Researcher: The target is an MGS-like domain-containing protein from Mesangiospermae.

Target sequence: MLDGCVKNLHPKVHGGILARRNLKHHMEALNEHEIGTIDVVVVNLYPFYDKVSSTSGISFEDGIENIDIGGLAMIRAAAKNHRYVLVKVDPKDYPELLEYLKGNQGDEMFCRKLAWKAFECVASYCSEVSEWLWKQTGVGSIFKGRAS

Starting minibinder: QKEVEFFDKNGNLIEDALDKDINVFFPPASVIFLINSSDPERRIELLKKADEYIEQGEKQGILPPQQ

Structure prediction before any mutation:
């Protein structure tokens, strides 16, 4: 259990998210491995940069431990399979998601919007990790003001 | 304490307080609830529980606020 990283990448988690429910061989594979479907994914994610910038004295090693791998993988998997999986990353979408699950409103466009918001969230997170890692290389911190 | 308790004495989230059809994960920058039910009415109930945990955690300062 690599400090929890592997648990978030477990085949039962990603299989339950990624299985296309309309494909018989996908559903048979889930059943064979005793994997239940995951139809709704609710996420509270906060920006990487706020975490590492607000912590005085954070070490490089602690910064690395704060890089989210499994969480982002689950978010991306849910968004990829948005035809069958609803992923909420924005608390403002809760009321509309609730009505969608009740069958009162919503269509495929709503699912696509949730998928788009999920990927935007991941993209912003990864961009911040990239910028932070750049700052941790001696080259970036020495020449940042001149190279830009 | 009238609300469902989120954390045990060691500071870990109590999964049973959510429901056995919700799995929760704590990656470094997130908390993620996975709703494992094909029953439409159960999914609605479980969504409400997941949202309640996030709101309560943010209110209590246990979870960081999300924009």
């Amino acid at each position: 259990m690599l400090d929890g990283c592997v648990k978030n990448l477990h085949p039962k988690v990603h299989g339950g998210i990624l299985a296309r429910r309309n494909l018989k061989h996908h559903m048979e594979a889930l059943n064979e491995h005793e994997i239940g479907t995951i139809d709704v994914v609710v996420v509270n994610l906060y920006p990487f940069y706020d975490k590492v910038s607000s912590t005085s004295g954070i070490s490089f090693e602690d910064g690395i431990e704060n890089i989210d791998i499994g969480g982002l993988a689950m978010i991306r998997a849910a968004a990829k399979n948005h035809r069958y999986v609803l992923v909420k990353v924005d608390p403002k979408d809760y009321p509309e998601l609730l009505e969608y699950l009740k069958g009162n409103q919503g269509d495929e466009m709503f699912c696509r919007k949730l998928a788009w918001k999920a990927f935007e969230c991941v993209a912003s997170y990864c961009s911040e990790v990239s910028e932070w890692l750049w700052k941790q290389t001696g080259v970036g911190s020495i020449f940042k003001g001149r190279a830009s | 304490q009238k609300e469902v308790e989120f954390f045990d004495k060691n500071g870990n989230l109590i999964e049973d307080a959510l429901d056995k059809d919700i799995n929760v994960f704590f990656p470094p920058a997130s908390v993620i609830f996975l709703i494992n039910s094909s029953d439409p009415e159960r999914r609605i109930e479980l969504l409400k529980k997941a949202d309640e945990y996030i709101e309560q955690g943010e209110k209590q300062g246990i979870l960081p606020p999300q924009q």

Modeller: Every structure and outcome here is computed, with no binding measured.

Researcher: The first step is p.Ala29Glu + p.Leu47Arg. Binder loop residue Ala29 hydrogen-bonds through its backbone to target Tyr46 and Asp68, while helical Leu47 lies against target Tyr94, Leu97, Leu98 and Leu101.

Modeller: The pair is predicted to destabilize the complex severely, leaving no reliable pose. Arginine in a hydrophobic patch and glutamate beside Asp68 are both plausible culprits.

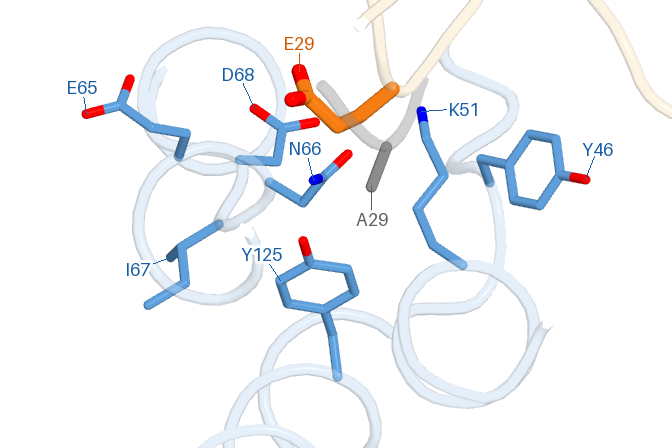
Binder p.Ala29Glu near target Tyr46 and Asp68, with the old side chain gray, the new one orange and target residues blue. Each close-up shows one of several predicted models, with close polar atoms joined by dashes; the discussion ignores those that don't recur across predictions.

Researcher: What about p.Leu34Phe + p.Arg43Tyr? On the binder's second strand, Leu34 touches target Val13, Ile38, Val41 and Met74; in its helix, Arg43 salt-bridges target Asp39.

Modeller: This comes out behind in the prediction. Phe34 also reaches target Ile17 and Tyr43 hydrogen-bonds to Asp39, but the salt bridge goes. Lost charge pairing or extra bulk could be responsible.

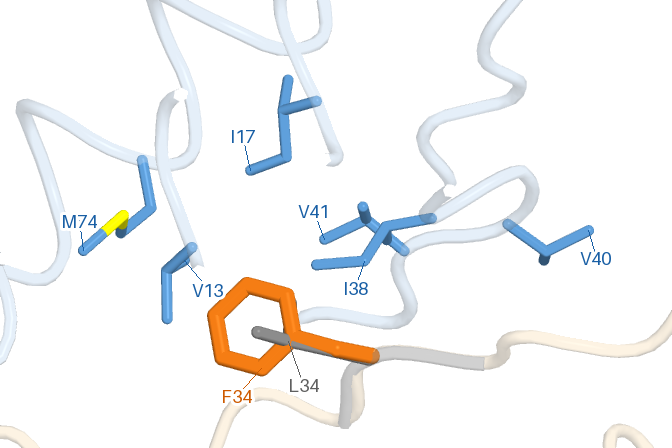
Binder p.Leu34Phe among target Val13, Ile17, Ile38, Val41 and Met74.

Researcher: And p.Ile32Gln? Binder Ile32, on that same strand, rests against target Val43, Gly71 and Met74.

Modeller: It is predicted to destabilize the complex. Glutamine hydrogen-bonds to target Asn8 and Asp68, but neighboring binder residues lose contacts. A polar amide probably suits this largely nonpolar site poorly.

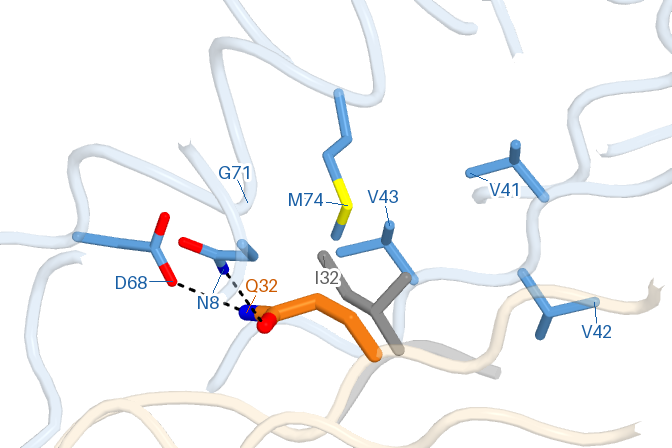
Binder p.Ile32Gln with target Asn8, Val43, Asp68 and Met74.

Researcher: Next is p.Phe25Val + p.Ile44Leu. Phe25, on the binder's first strand, covers target Lys7, Asn8, Val13 and Met74; helical Ile44 meets target Leu101 and Lys102.

Modeller: In the prediction, the pair falls behind. Val25 keeps only Met74, and Leu44 trades Leu101 for target Leu98. Losing the broad ring seems the likelier cost, though neither change is isolated.

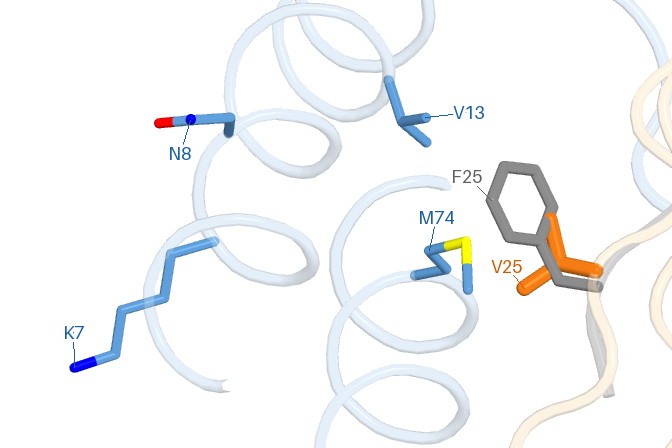
Binder p.Phe25Val beside target Lys7, Asn8, Val13 and Met74.

Researcher: How does p.Val31Trp + p.Asp51Val fare? Binder strand residue Val31 pairs backbones with target Asn44, and helical Asp51 touches target Tyr94.

Modeller: Together they are predicted to destabilize the complex. Both interactions persist, but binder Pro28 and Phe33 lose contacts. Perhaps tryptophan's bulk disturbs the strand, or valine suits the helix less well.

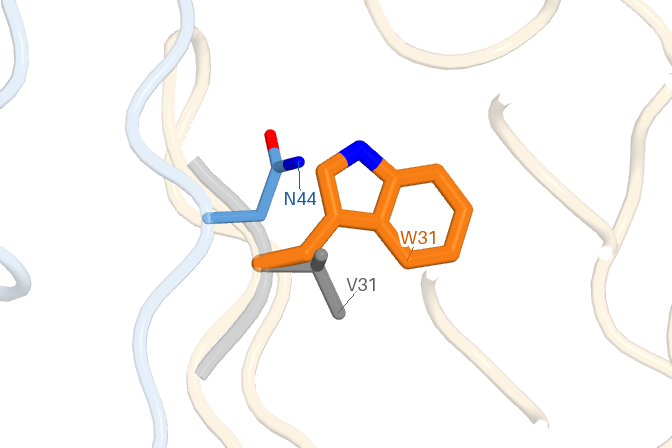
Binder p.Val31Trp opposite target Asn44.

Researcher: Take p.Ser37Glu + p.Leu47Gln. Binder loop residue Ser37 only grazes target Thr37 and Asp39, while Leu47 occupies the patch around target Tyr94 and Leu98.

Modeller: This comes out far behind, with no trustworthy pose predicted. Both polar replacements of Leu47 accompany a collapse, suggesting it needs to be hydrophobic, although Glu37 might also repel Asp39.

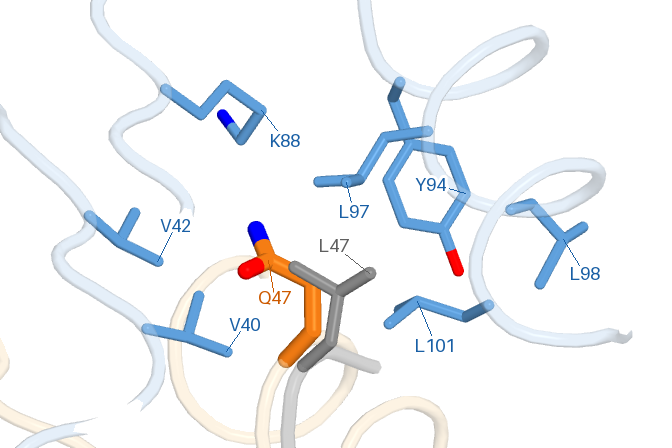
Binder p.Leu47Gln facing target Tyr94, Leu97, Leu98 and Leu101.

Researcher: What about p.Ser37Ala alone, at that light contact with target Thr37 and Asp39?

Modeller: It is predicted to stabilize the complex and becomes the current lead. The Ala37 backbone hydrogen-bonds to Asp39, and binder Asn36 bonds to Thr37. Removing the hydroxyl may let the loop settle closer.

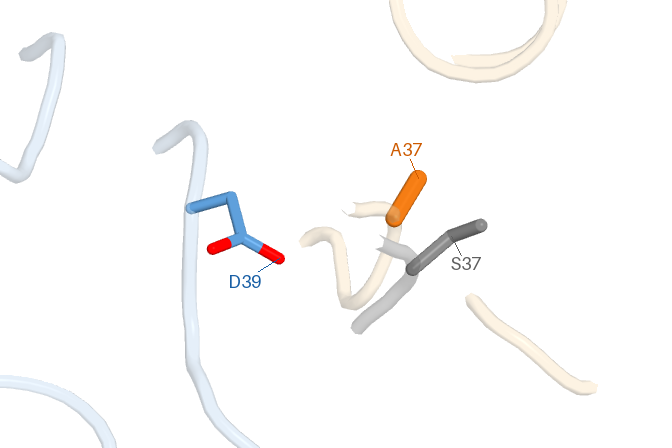
Binder p.Ser37Ala beside target Asp39.

Researcher: On that lead, consider p.Pro27Met. Binder loop residue Pro27 sits against target Gly71.

Modeller: The prediction is essentially level, so proline stays. Methionine additionally reaches target Gly70 and Met74, but binder Leu34 and Asn36 lose contacts, possibly cancelling the gain.

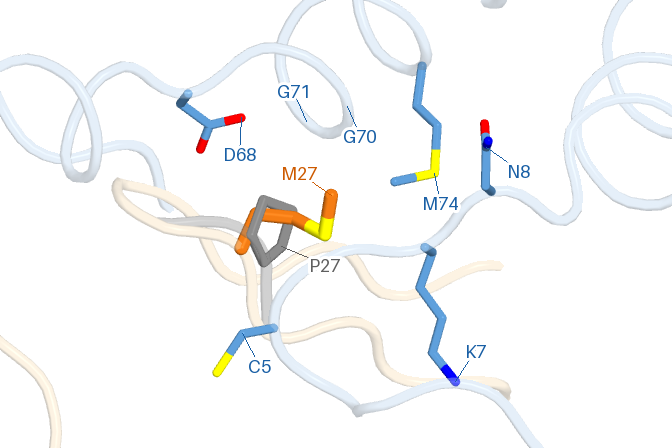
Binder p.Pro27Met near target Gly70, Gly71 and Met74.

Researcher: And p.Ile32Trp, where the binder's isoleucine meets target Val43, Gly71 and Met74?

Modeller: A large destabilization is predicted. Tryptophan adds target Gly70, but binder Phe25 loses target Val13 and Met74, and binder Pro27 loses Gly71. The ring probably crowds its neighbors off the surface.

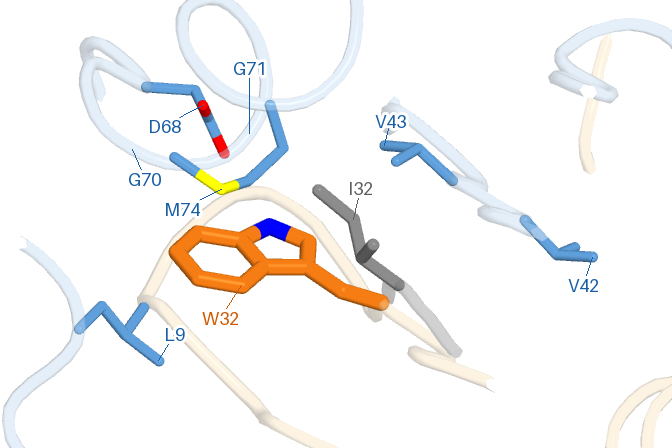
Binder p.Ile32Trp against target Val43, Gly70, Gly71 and Met74.

Researcher: Next comes p.Ala29Gly + p.Asp51His. Binder Ala29 bonds to target Tyr46 and Asp68 and touches target Tyr125; binder Asp51 contacts target Tyr94.

Modeller: The pair comes out ahead in the prediction and joins Ala37 in the current lead. Gly29 gives up those bonds, binder Ser30 switches from Asp68 to the Tyr46 backbone, and binder Ile32 gains target Ile75. His51 still touches Tyr94. Glycine may let the loop reseat, or histidine may suit the aromatic neighbor; the credit cannot be divided.

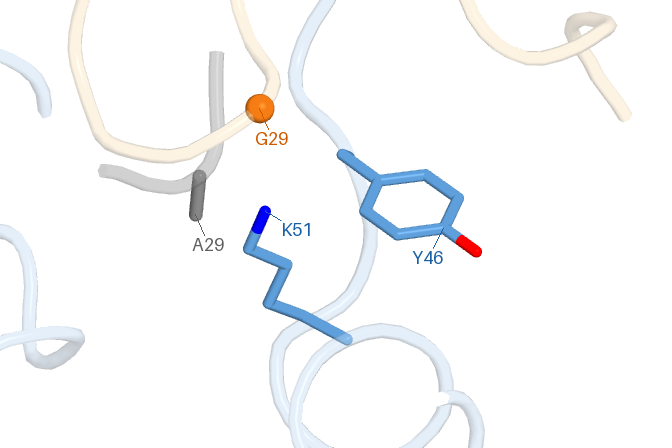
Binder p.Ala29Gly near target Tyr46 and Lys51, with the old binder overlaid on the new pose.

Researcher: What does p.Ser30Trp do? Besides bonding to the target's Tyr46 backbone, this binder loop serine touches target Leu45.

Modeller: It is predicted to destabilize the complex greatly. Tryptophan spreads across target Val43, Leu45, Asp68, Leu72, Ile75 and Tyr125, but the serine's bond disappears and binder Ile32 loses Ile75. The added surface apparently cannot repay that disruption.

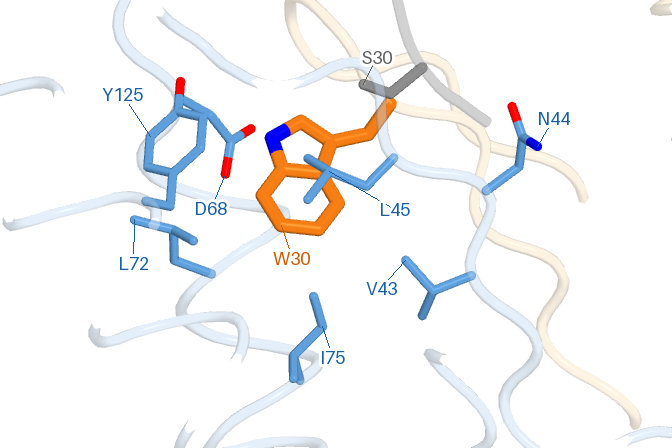
Binder p.Ser30Trp among target Val43, Leu45, Asp68, Leu72, Ile75 and Tyr125.

Researcher: Consider p.Asn36Lys + p.Glu58Arg. Binder loop residue Asn36 bonds to the target's Thr37 backbone; helical Glu58 hardly reaches target Asn44.

Modeller: The predicted result is about unchanged, and neither is kept. Lys36 loses the bond, and both new side chains merely brush the target, suggesting peripheral positions.

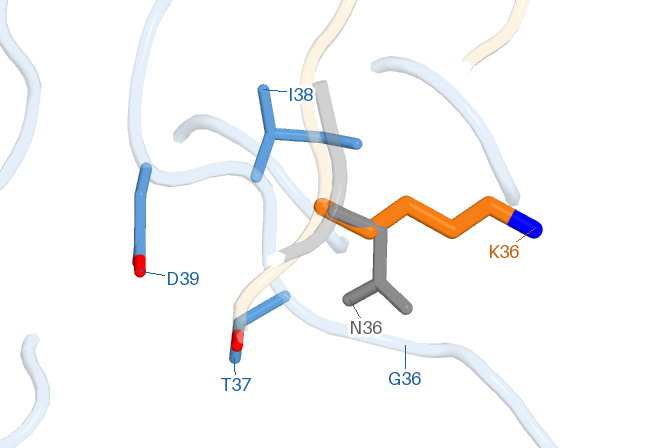
Binder p.Asn36Lys near target Thr37, Ile38 and Asp39.

Researcher: And p.Ile32Val? Binder Ile32 now contacts target Val43, Gly71, Met74 and Ile75.

Modeller: It ties in the prediction, so isoleucine stays. Valine holds Val43 and Met74, while binder Pro27 takes up Gly71. Unlike glutamine or tryptophan, it remains compact and hydrophobic, which probably explains the tolerance.

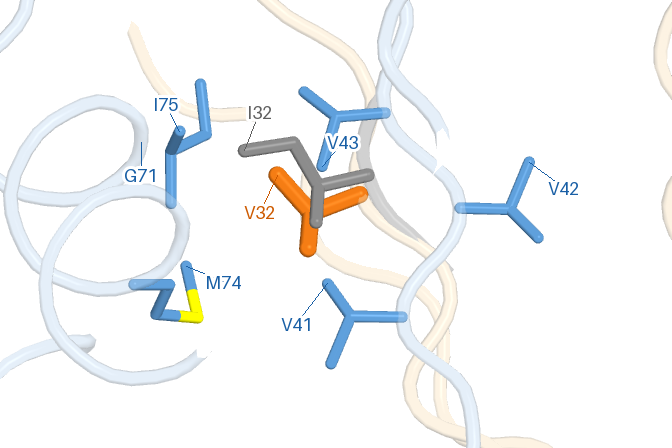
Binder p.Ile32Val with target Val43, Gly71, Met74 and Ile75.

Researcher: What about p.Gly29Pro + p.Ala37Ser? Binder Gly29 skims target Tyr46 and Lys51, and the Ala37 backbone bonds to target Asp39.

Modeller: This lands far behind in the prediction. Pro29 presses against Tyr46 and Lys51, while binder residues 36 and 37 lose their hydrogen bonds. Restoring serine undoes an earlier gain, and proline may additionally overconstrain its loop.

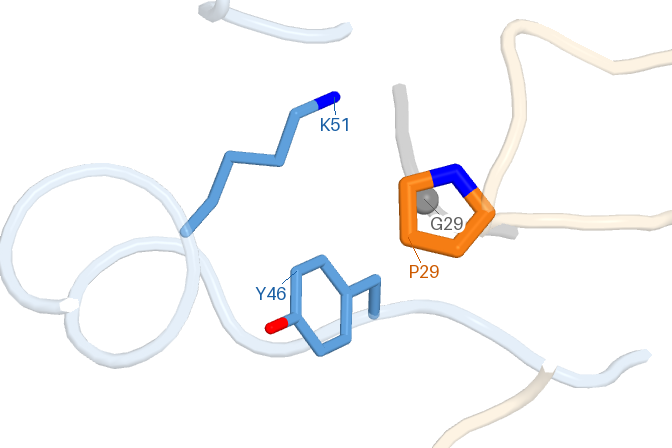
Binder p.Gly29Pro beside target Tyr46 and Lys51.

Researcher: Then p.Gly29Ile + p.Phe33Met. Binder Gly29 has only that glancing contact, while strand residue Phe33 both pairs backbones with target Val42 and leans on it.

Modeller: The combination is predicted to destabilize the complex. Ile29 contacts target Tyr46 and Lys51, Met33 retains only the backbone pairing, and binder Arg43 loses its salt bridge. Either a stiffer loop or the missing ring could contribute.

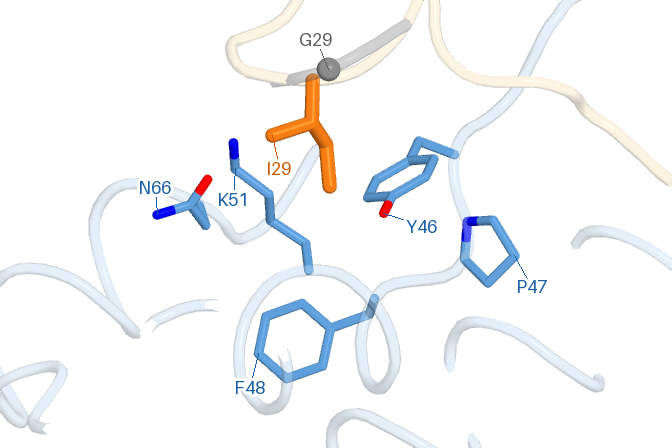
Binder p.Gly29Ile near target Tyr46, Pro47 and Lys51.

Researcher: How about p.Val31Ser, where the binder's valine pairs backbones with target Asn44?

Modeller: It comes out far behind in the prediction. The pairing survives, though binder Ala37 and Arg43 lose contacts farther away. Local contacts do not explain the drop; valine's preference for strands may help hold the binder in shape.

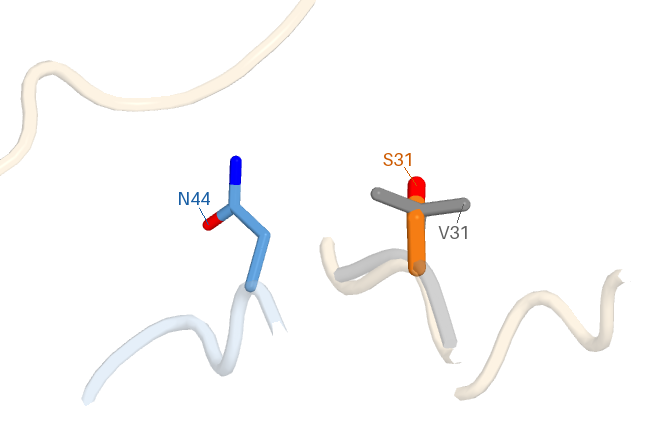
Binder p.Val31Ser opposite target Asn44.

Researcher: Which design is best overall?

Modeller: The one carrying p.Ala29Gly + p.Ser37Ala + p.Asp51His, which comes out far ahead of the start, with a confidently predicted interface.

Final sequence: QKEVEFFDKNGNLIEDALDKDINVFFPPGSVIFLINASDPERRIELLKKAHEYIEQGEKQGILPPQQ

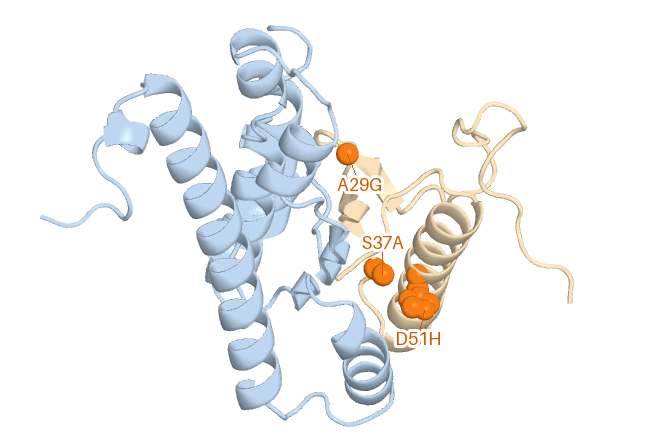
The final complex, with the target pale blue, the binder pale orange and the changed side chains as orange spheres.

Researcher: What does this target want from a binder?

Modeller: The predictions favor a strand, binder residues 31 to 35, pairing with the target's backbone from Asp39 to Asn44. It does best with valine at 31 and compact, hydrophobic isoleucine or valine at 32. Binder Phe25 and Leu34 cover the surface around target Met74, and Phe33 covers target Val42. In the helix, Leu47 fills the patch around target Tyr94 and Leu98, and Arg43 pairs with target Asp39, although these roles, like those of Phe25, Phe33 and Leu34, are inferred from combined changes.

The loops favor small residues: serine at 30, alanine at 37, and glycine at 29 in combination with His51. The predictions argue against tryptophan at 30 or 32, polar side chains at 31, 32 and probably 47, and adding bulk simply to touch more of the target.